Client: I want to start with the surface this 86-residue minibinder covers on its target, Bis(5'-adenosyl)-triphosphatase. I have two sequences.
Target: MSFRFGQHLIKPSVVFLKTELSFALVNRKPVVPGHVLVCPLRPVERFHDLRPDEVADLFQATQRVGTVVEKHFHGTSLTFSMQDGPEAGQTVKHVHVHVLPRKAGDFHRNDSIYEELQKHDKEDSPASWRSEEEMAAEAAALRVYFQ
Starting binder: SNGLASFLKPGGILDKELVIIINTSEKDADYAIKAVTDWAENHQRKSYEEAGFTVLEYKKEIKRDPLEKKIVLHLRFIYRKRLRKN

Predicted starting complex, target first:
């Protein structure tokens, strides 16, 4: 019914995919259109603490999600990014993969997307967040691709 | 494996390019690389093969930057939708 992302409870309305061991949700502060998250269901903090079946499920879900957001948001390639541990820029203590549909010219290097993700987290405030209604509408639109 | 790939005509080409950026310690880097590449080579590829694709090409490039605690995995699969096999 509800999903856990670190210490946060996530409403099902913003979740657009649930697999056996993972779930995907829309982002309240996307850095590009279609920036979404894929998380294991178990709130594991570090990548090395995932079981092998959880890793496989997570990345299989990530690939499925990537194909969908690339199509829906008219991207031409994909970036997947994970920050594993606080020194690597992890701000929520729960393994998660950022999925970003990319277009020519949106960033000149893949490293720029990592820097943008860290900058967004540091400037976090409610005024910069998308409304719950906007997030739920995006989740509903993405759900269609999985049914 | 997904509904979008199933719309390709027989003989159609699917170019799946995956760029995976993992920021982690050197202690965990080998595990992360192995886990992701094992998934790509043993799970994702098999999923497409079961969905009617043949792998034409697979390229793997892994760059490690210990100073930045960063791994970049660039994985590319070229698939062809199989022709009819009655």
């Amino acid at each position: 019914m509800s999903f856990r992302f670190g210490q946060h409870l996530i409403k099902p309305s913003v979740v657009f995919l649930k697999t056996e061991l993972s779930f995907a949700l829309v982002n309240r502060k996307p850095v590009v259109p279609g920036h979404v998250l894929v998380c294991p269901l178990r709130p594991v903090e570090r990548f090395h603490d995932l079981r092998p079946d959880e890793v496989a499920d997570l990345f299989q879900a990530t690939q499925r999600v990537g194909t969908v957001v690339e199509k829906h948001f008219h991207g031409t390639s994909l970036t997947f990014s994970m920050q594993d541990g606080p020194e690597a820029g992890q701000t929520v203590k729960h393994v998660h993969v950022h999925v970003l549909p990319r277009k020519a010219g949106d960033f000149h290097r893949n490293d720029s997307i990592y820097e943008e993700l860290q900058k967004h987290d540091k400037e976090d405030s409610p005024a910069s967040w998308r409304s719950e209604e906007e997030m739920a509408a995006e989740a509903a639109a993405l759900r269609v691709y999985f049914q | 494996s997904n509904g979008l790939a199933s719309f390709l005509k027989p003989g159609g080409i699917l170019d799946k390019e995956l760029v995976i950026i993992i920021n982690t310690s050197e202690k965990d880097a080998d595990y992360a690389i192995k886990a992701v590449t094992d998934w790509a080579e043993n799970h994702q590829r098999k999923s497409y093969e079961e969905a009617g694709f043949t792998v034409l090409e697979y390229k793997k490039e892994i760059k490690r930057d210990p100073l930045e605690k960063k791994i970049v995995l660039h994985l590319r699969f070229i698939y062809r939708k199989r022709l009819r096999k009655n």
Which part of the target is in play?

Consultant: Mainly one exposed strand and the helix surface beside it. The target strand runs from T76 to D84, with F80 at its centre. Next to it lies a greasy patch, F47, V55 and F59, edged by H48 and Q63. Beyond the strand's far end sit E87, A88 and Y114. The binder lays its own first strand, roughly K16 to S25, along the target strand, and its second helix, with Y31, A35 and W39, over the greasy patch. Nothing here comes from the bench: the structures are computed, and each effect is called from how a prediction model scores the interface.

Client: Begin with L18G. In the starting design, L18 sits on the binder's first strand and packs on the target's F80. What is the expected binding outcome relative to the incumbent?

Consultant: Likely much improved, so L18G is carried forward. G18 makes only light contact with the target's S77 and L78, so the gain isn't in the new side chain. The modelled pose shifts instead: the binder's K16 swaps a hydrogen bond to T67 for a salt bridge with E70, and E17 pairs backbone to backbone with L78. Packing of L4 on T67 is lost, as is N23's hydrogen bond to Q83. My inference is that removing the bulk at 18 lets the strand settle differently.

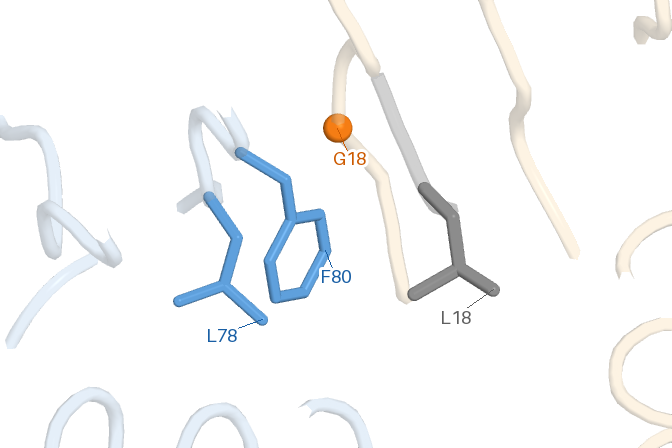
Close-up of L18G, with the old side chain in gray, the new one in orange, and the target's L78 and F80 in blue. Here and below, any dashes link polar atoms that lie close in one sampled model; the text follows the consensus of the predictions, so the two can differ.

Client: Next, I21D + S25E, both on that same binder strand. I'm worried this pair might wreck binding. Should I be?

Consultant: Yes, binding is predicted to worsen a great deal, and the incumbent stays. I21 pairs through its backbone with the target's F80 and M82, while S25 lightly touches R46 and D84. In the variant, the model settles on no clear position for either new side chain. Two added negative charges close to the target's acidic D84 are a plausible cost, but the variant can't say which replacement does the damage.

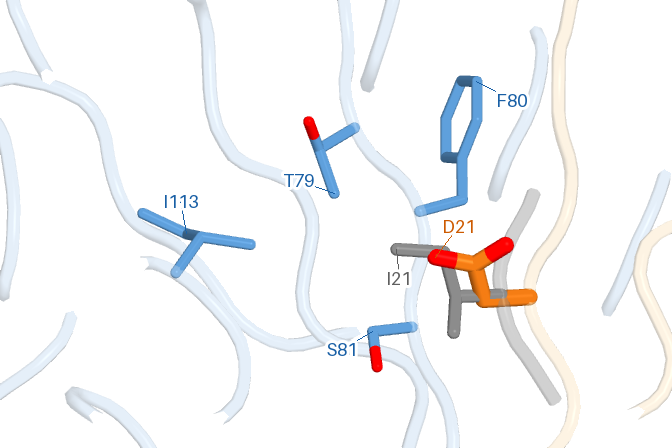
Close-up of I21D, with the target's T79, F80, S81 and I113.

Client: Now F7V, on the binder's first helix. After this replacement, does binding to the target go down?

Consultant: Yes, it is predicted to go down, and by a lot; F7 stays. F7 packs on the target's H74 and T76, and V7 keeps no lasting contact with either. Valine is smaller and not aromatic, so it probably can't fill the same space. N23 picks up packing on Q83, which evidently doesn't compensate.

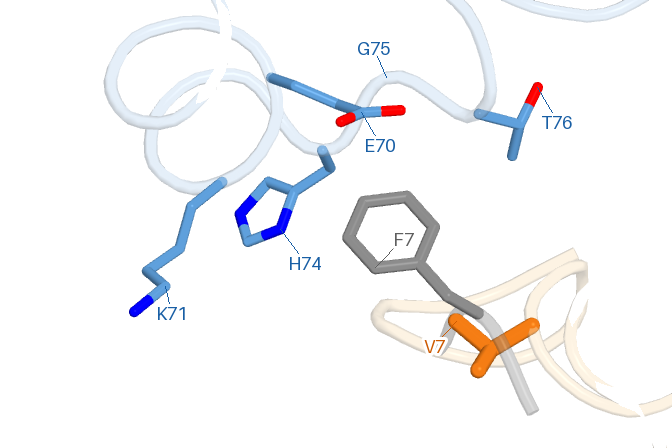
Close-up of F7V, with the target's E70, K71, H74, G75 and T76.

Client: W39P, in the middle of the binder's second helix, where W39 packs on the target's F59 and Q63. Affinity-enhancing, affinity-reducing or affinity-neutral?

Consultant: Affinity-reducing by prediction, and strongly so. The incumbent keeps W39. P39 has no reliable placement in the model. Proline tends to disrupt helices, so this replacement probably costs the helix its shape as well as removing a large aromatic side chain.

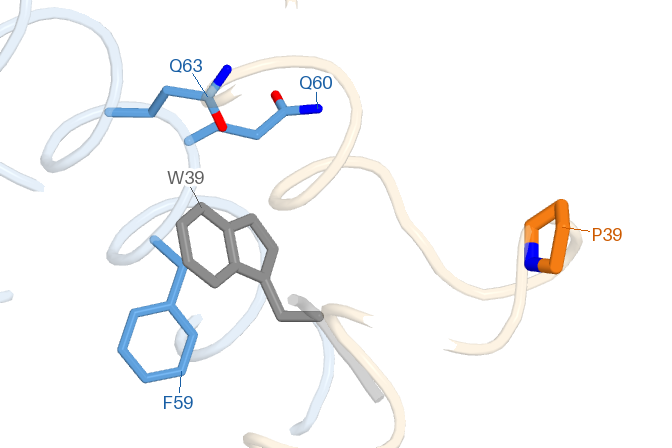
Close-up of W39P, laid onto the earlier design's pose, with the target's F59, Q60 and Q63.

Client: I20L is a gentler change on the first strand, one greasy side chain for another. What outcome is expected?

Consultant: Likely much impaired relative to the incumbent, which keeps I20. I20 packs on the target's F80; L20 packs on F80 and also F59, and N23 gains packing on Q83. The contacts therefore don't explain the drop. They do show that an extra neighbour is no guarantee of a better prediction.

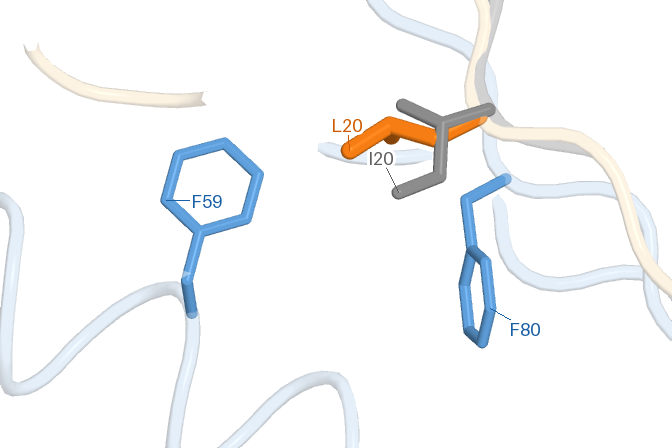
Close-up of I20L, with the target's F59 and F80.

Client: Y31G + F77L. Y31 is on the second helix, F77 on the third strand. Is there reason to worry about binding?

Consultant: There is: the model expects it to be much weaker, and neither replacement is kept. Y31 packs on the target's F47 and H48, and its side chain hydrogen-bonds to the backbone of L50. F77 only grazes F80. Neither G31 nor L77 gets a dependable position. Glycine has no side chain to replace the tyrosine's contacts, which is the likelier loss, though the pair leaves the shares unresolved.

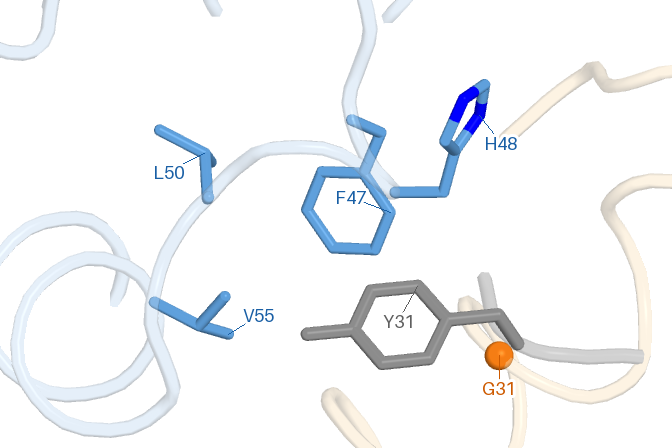
Close-up of Y31G, with the target's F47, H48, L50 and V55.

Client: Back to position 39, with W39F. This one stays aromatic. Does binding go down?

Consultant: Yes, the prediction is a large fall, so W39 stays. F39 still packs on the target's F59 and Q63 and even adds Q60, so the contact list shows no loss. Size is a reasonable inference: phenylalanine offers less surface than tryptophan, and being aromatic doesn't seem to be enough here.

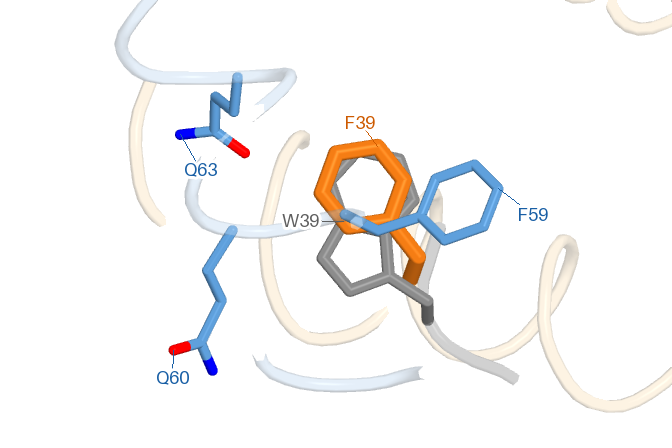
Close-up of W39F, with the target's F59, Q60 and Q63.

Client: T24N, near the end of the first strand, swaps one polar side chain for another. How would you categorise it?

Consultant: Affinity-reducing, with a large predicted effect; T24 is retained. T24 hydrogen-bonds to the target's D84 and packs on it. N24 has no settled position in the model, so that contact can't be counted on. Polarity alone apparently doesn't make a side chain suitable here.

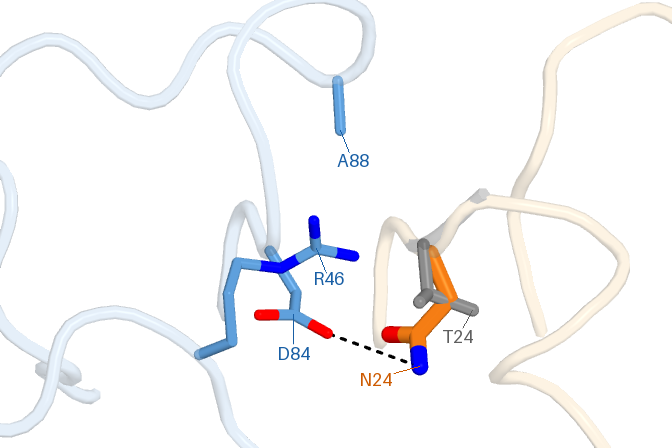
Close-up of T24N, with the target's R46, D84 and A88.

Client: N23R + Q44L. N23 is on the first strand beside the target's A88 and Y114; Q44 is on the second helix, against Q63. What do you expect against the incumbent?

Consultant: Likely improved, a plain gain, and both replacements are carried forward. At their own positions little changes: R23 keeps the backbone pairing with M82 and D84 and the packing on A88 and Y114, and L44 still packs on Q63. Elsewhere, W39 gains packing on T62 and F80, and I21's backbone gains a hydrogen bond to S81. E17 loses its packing on S77. Nothing here separates the credit between R23 and L44.

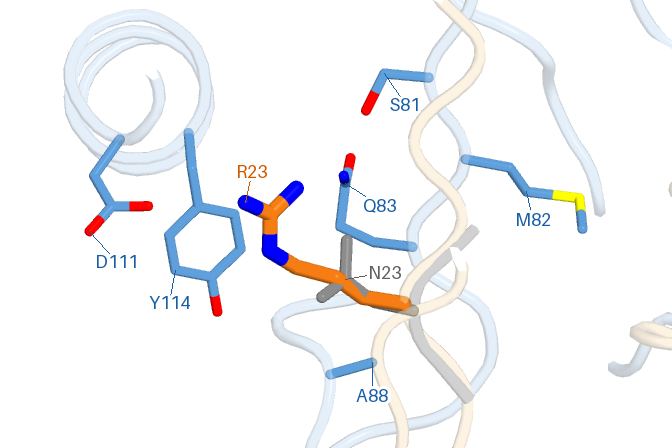
Close-up of N23R, with the target's S81, M82, Q83, A88, D111 and Y114.

Client: T24H, at the strand position facing D84. Should I worry about this one?

Consultant: Yes, it is predicted to weaken binding greatly, and the incumbent keeps T24. H24 retains both the hydrogen bond to the target's D84 and the packing on it. The only listed loss is distant, where the binder's Y31 no longer packs on V55. The local contacts don't account for the size of the drop.

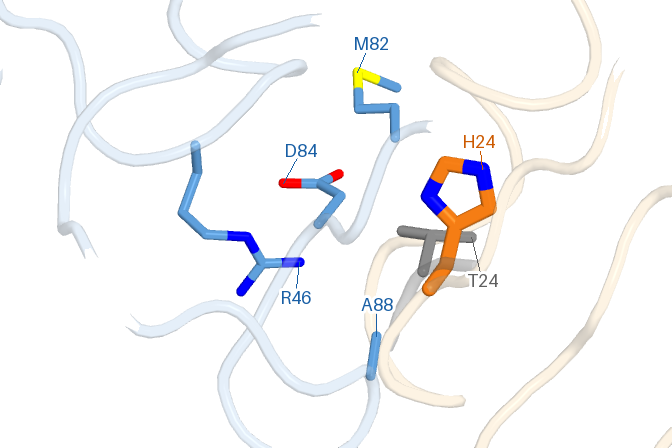
Close-up of T24H, with the target's R46, M82, D84 and A88.

Client: A35L puts a larger greasy side chain on the second helix, where A35 packs on the target's F47. Does binding go down or up?

Consultant: Down, and steeply, according to the model, so A35 remains. L35 has no trustworthy position. The surroundings are greasy enough for leucine, so the likelier problem is size: the helix may lie too close to the target to make room.

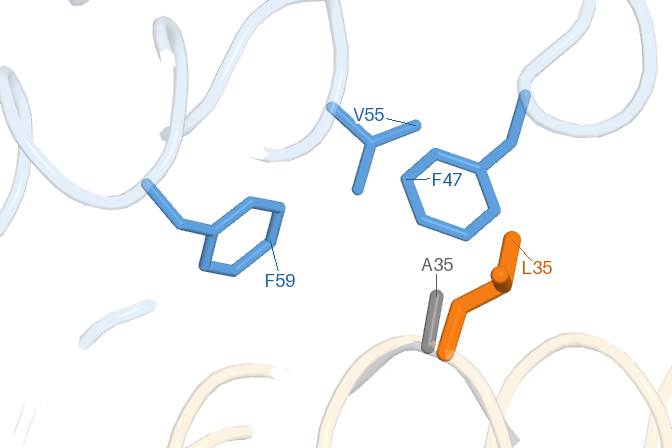
Close-up of A35L, with the target's F47, V55 and F59.

Client: I21F + K69E. I21 is mid-strand; K69, on the third strand, brushes the target's E87. Enhancing, reducing or neutral?

Consultant: Affinity-reducing by prediction, a plain loss rather than a large one. Neither is carried forward. F21 keeps all of I21's backbone hydrogen bonds, to F80, S81 and M82, and adds packing on Y114. E69 has no lasting contact. Replacing a positive charge with a negative one near E87 is a plausible cost, but the two effects aren't separated.

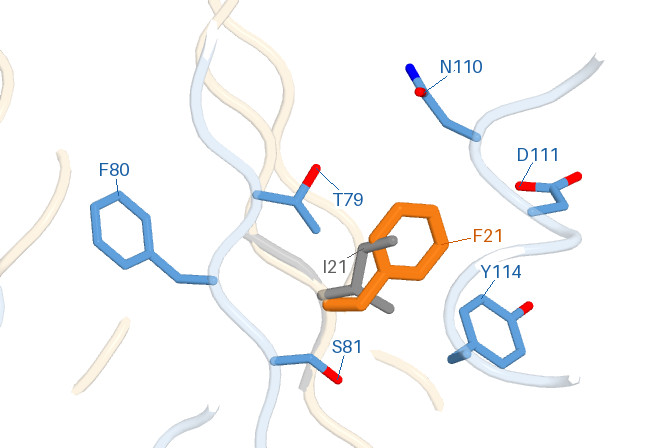
Close-up of I21F, with the target's T79, F80, S81, N110, D111 and Y114.

Client: R23L + E68R. R23 is the arginine now in the incumbent; E68, in a loop, lightly touches the target's E87. What is the expected outcome?

Consultant: Likely much impaired, so the incumbent stands. L23 keeps R23's contacts and adds Q83, while R68 holds no steady contact. Elsewhere the picture is mixed: V36 gains F47 and Y48 gains Q63, but Y31 loses V55 and W39 loses T62. These contacts don't settle the cause or show which replacement is responsible.

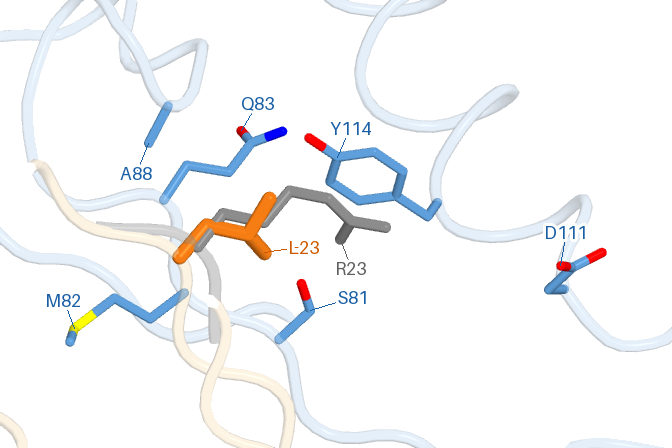
Close-up of R23L, with the target's S81, M82, Q83, A88, D111 and Y114.

Client: R23S, then, the same position with a small polar side chain and nothing else altered. Might it wreck binding?

Consultant: No, it is predicted to enhance it, by a plain margin, and S23 joins the incumbent. S23 keeps the backbone pairing with the target's M82 and D84 and the packing on A88 and Y114, then adds a hydrogen bond to Y114. V19 also gains packing on N110. A short polar side chain seems to suit this spot beside the tyrosine.

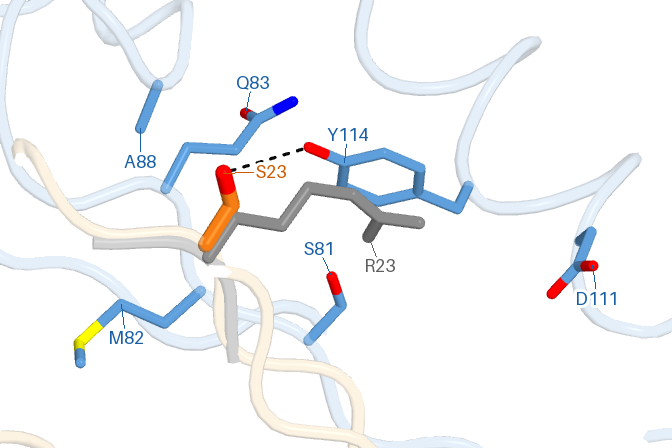
Close-up of R23S, with the target's S81, M82, Q83, A88, D111 and Y114.

Client: K70A, on the third strand. K70 packs on the target's E87 and hydrogen-bonds to Y114. After the replacement, is binding going down?

Consultant: Yes, far down in the prediction, and K70 stays. A70 still packs on E87 and adds A88, but the hydrogen bond to Y114 is gone. S25 also trades its hydrogen bond to E87 for one to R46, and Y31 loses V55. Losing a positive charge beside acidic E87 probably matters.

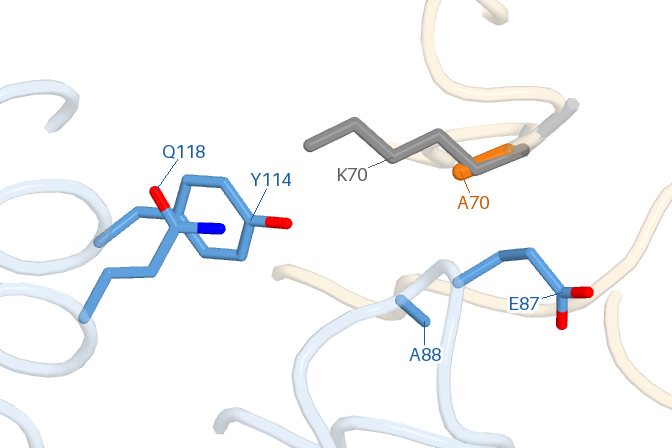
Close-up of K70A, with the target's E87, A88, Y114 and Q118.

Client: Y31Q returns to the second helix, this time with no partner. Which category?

Consultant: Affinity-reducing, with a large predicted loss; Y31 is kept. Y31 packs on the target's F47, H48 and V55, whereas Q31 keeps only H48. Glutamine is polar and not aromatic, a poor match for the greasy F47 and V55. This variant shows that changing Y31 alone can be costly.

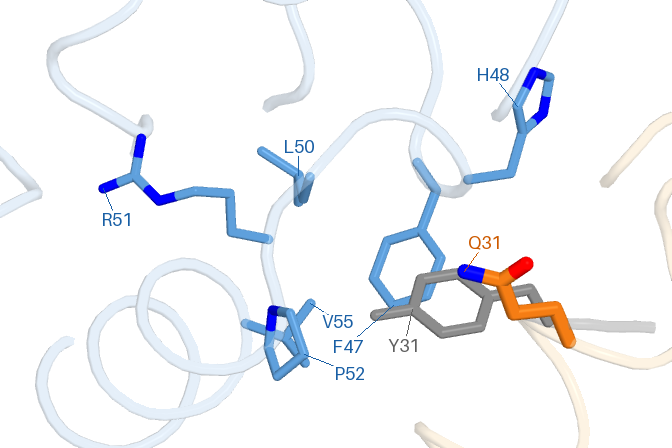
Close-up of Y31Q, with the target's F47, H48, L50, R51, P52 and V55.

Client: D28Y, in the loop before that helix, where D28 packs on the target's H48. What is expected relative to the incumbent?

Consultant: Likely much impaired, so D28 is kept. Y28 packs on H48 just as D28 does, so the direct contact doesn't explain the result. The losses lie elsewhere: E17's backbone hydrogen bond to S77, S25's hydrogen bond to E87, and Y31's packing on V55. Removing a negative charge near the target's basic R46 may contribute.

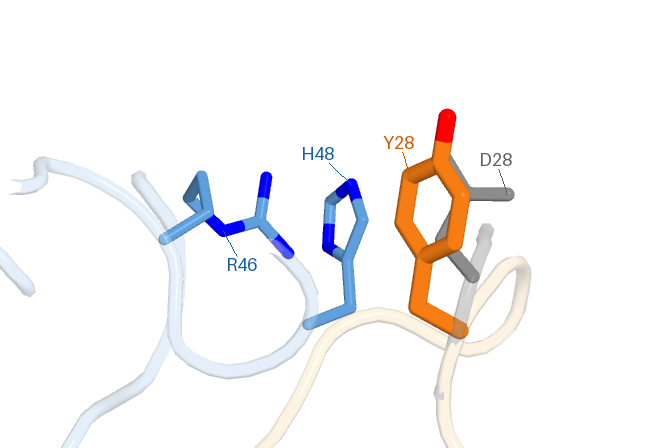
Close-up of D28Y, with the target's R46 and H48.

Client: Which design comes out best overall, and what is its sequence?

Consultant: The one that arrived with R23S. Relative to the starting design it carries L18G, N23S and Q44L, and it is predicted to bind far better, though whether it truly binds is unknown.
Best design: SNGLASFLKPGGILDKEGVIIISTSEKDADYAIKAVTDWAENHLRKSYEEAGFTVLEYKKEIKRDPLEKKIVLHLRFIYRKRLRKN

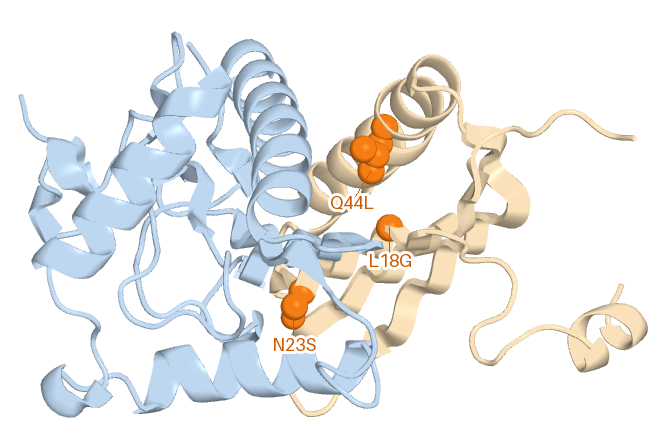
The whole complex, target in pale blue and binder in pale orange, with the side chains that differ from the start as orange spheres.

Client: So what does this target want from a binder?

Consultant: The predictions favor a strand laid along the target's T76 to D84, with a helix over F47, V55 and F59. On the helix, they favor a full tryptophan at 39, a tyrosine at 31 and a small alanine at 35; proline, trimmed aromatics and added bulk all fare badly there. On the strand, they favor glycine at 18, isoleucine at 20, threonine at 24 and a short polar serine at 23, beside Y114. Position 21 is less certain, since both of its replacements came with partners, but isoleucine remains the safer choice. Near E87, keep the positive charge of K70. Keep D28 near H48 and R46, and F7 too, though F7 was tested only early and makes no listed contact in the best design. Leucine at 44 is acceptable, its own share of the gain unknown. Above all, avoid judging a replacement by its contact count: I20L, W39F and T24H all keep their local contacts and are still predicted to bind much worse.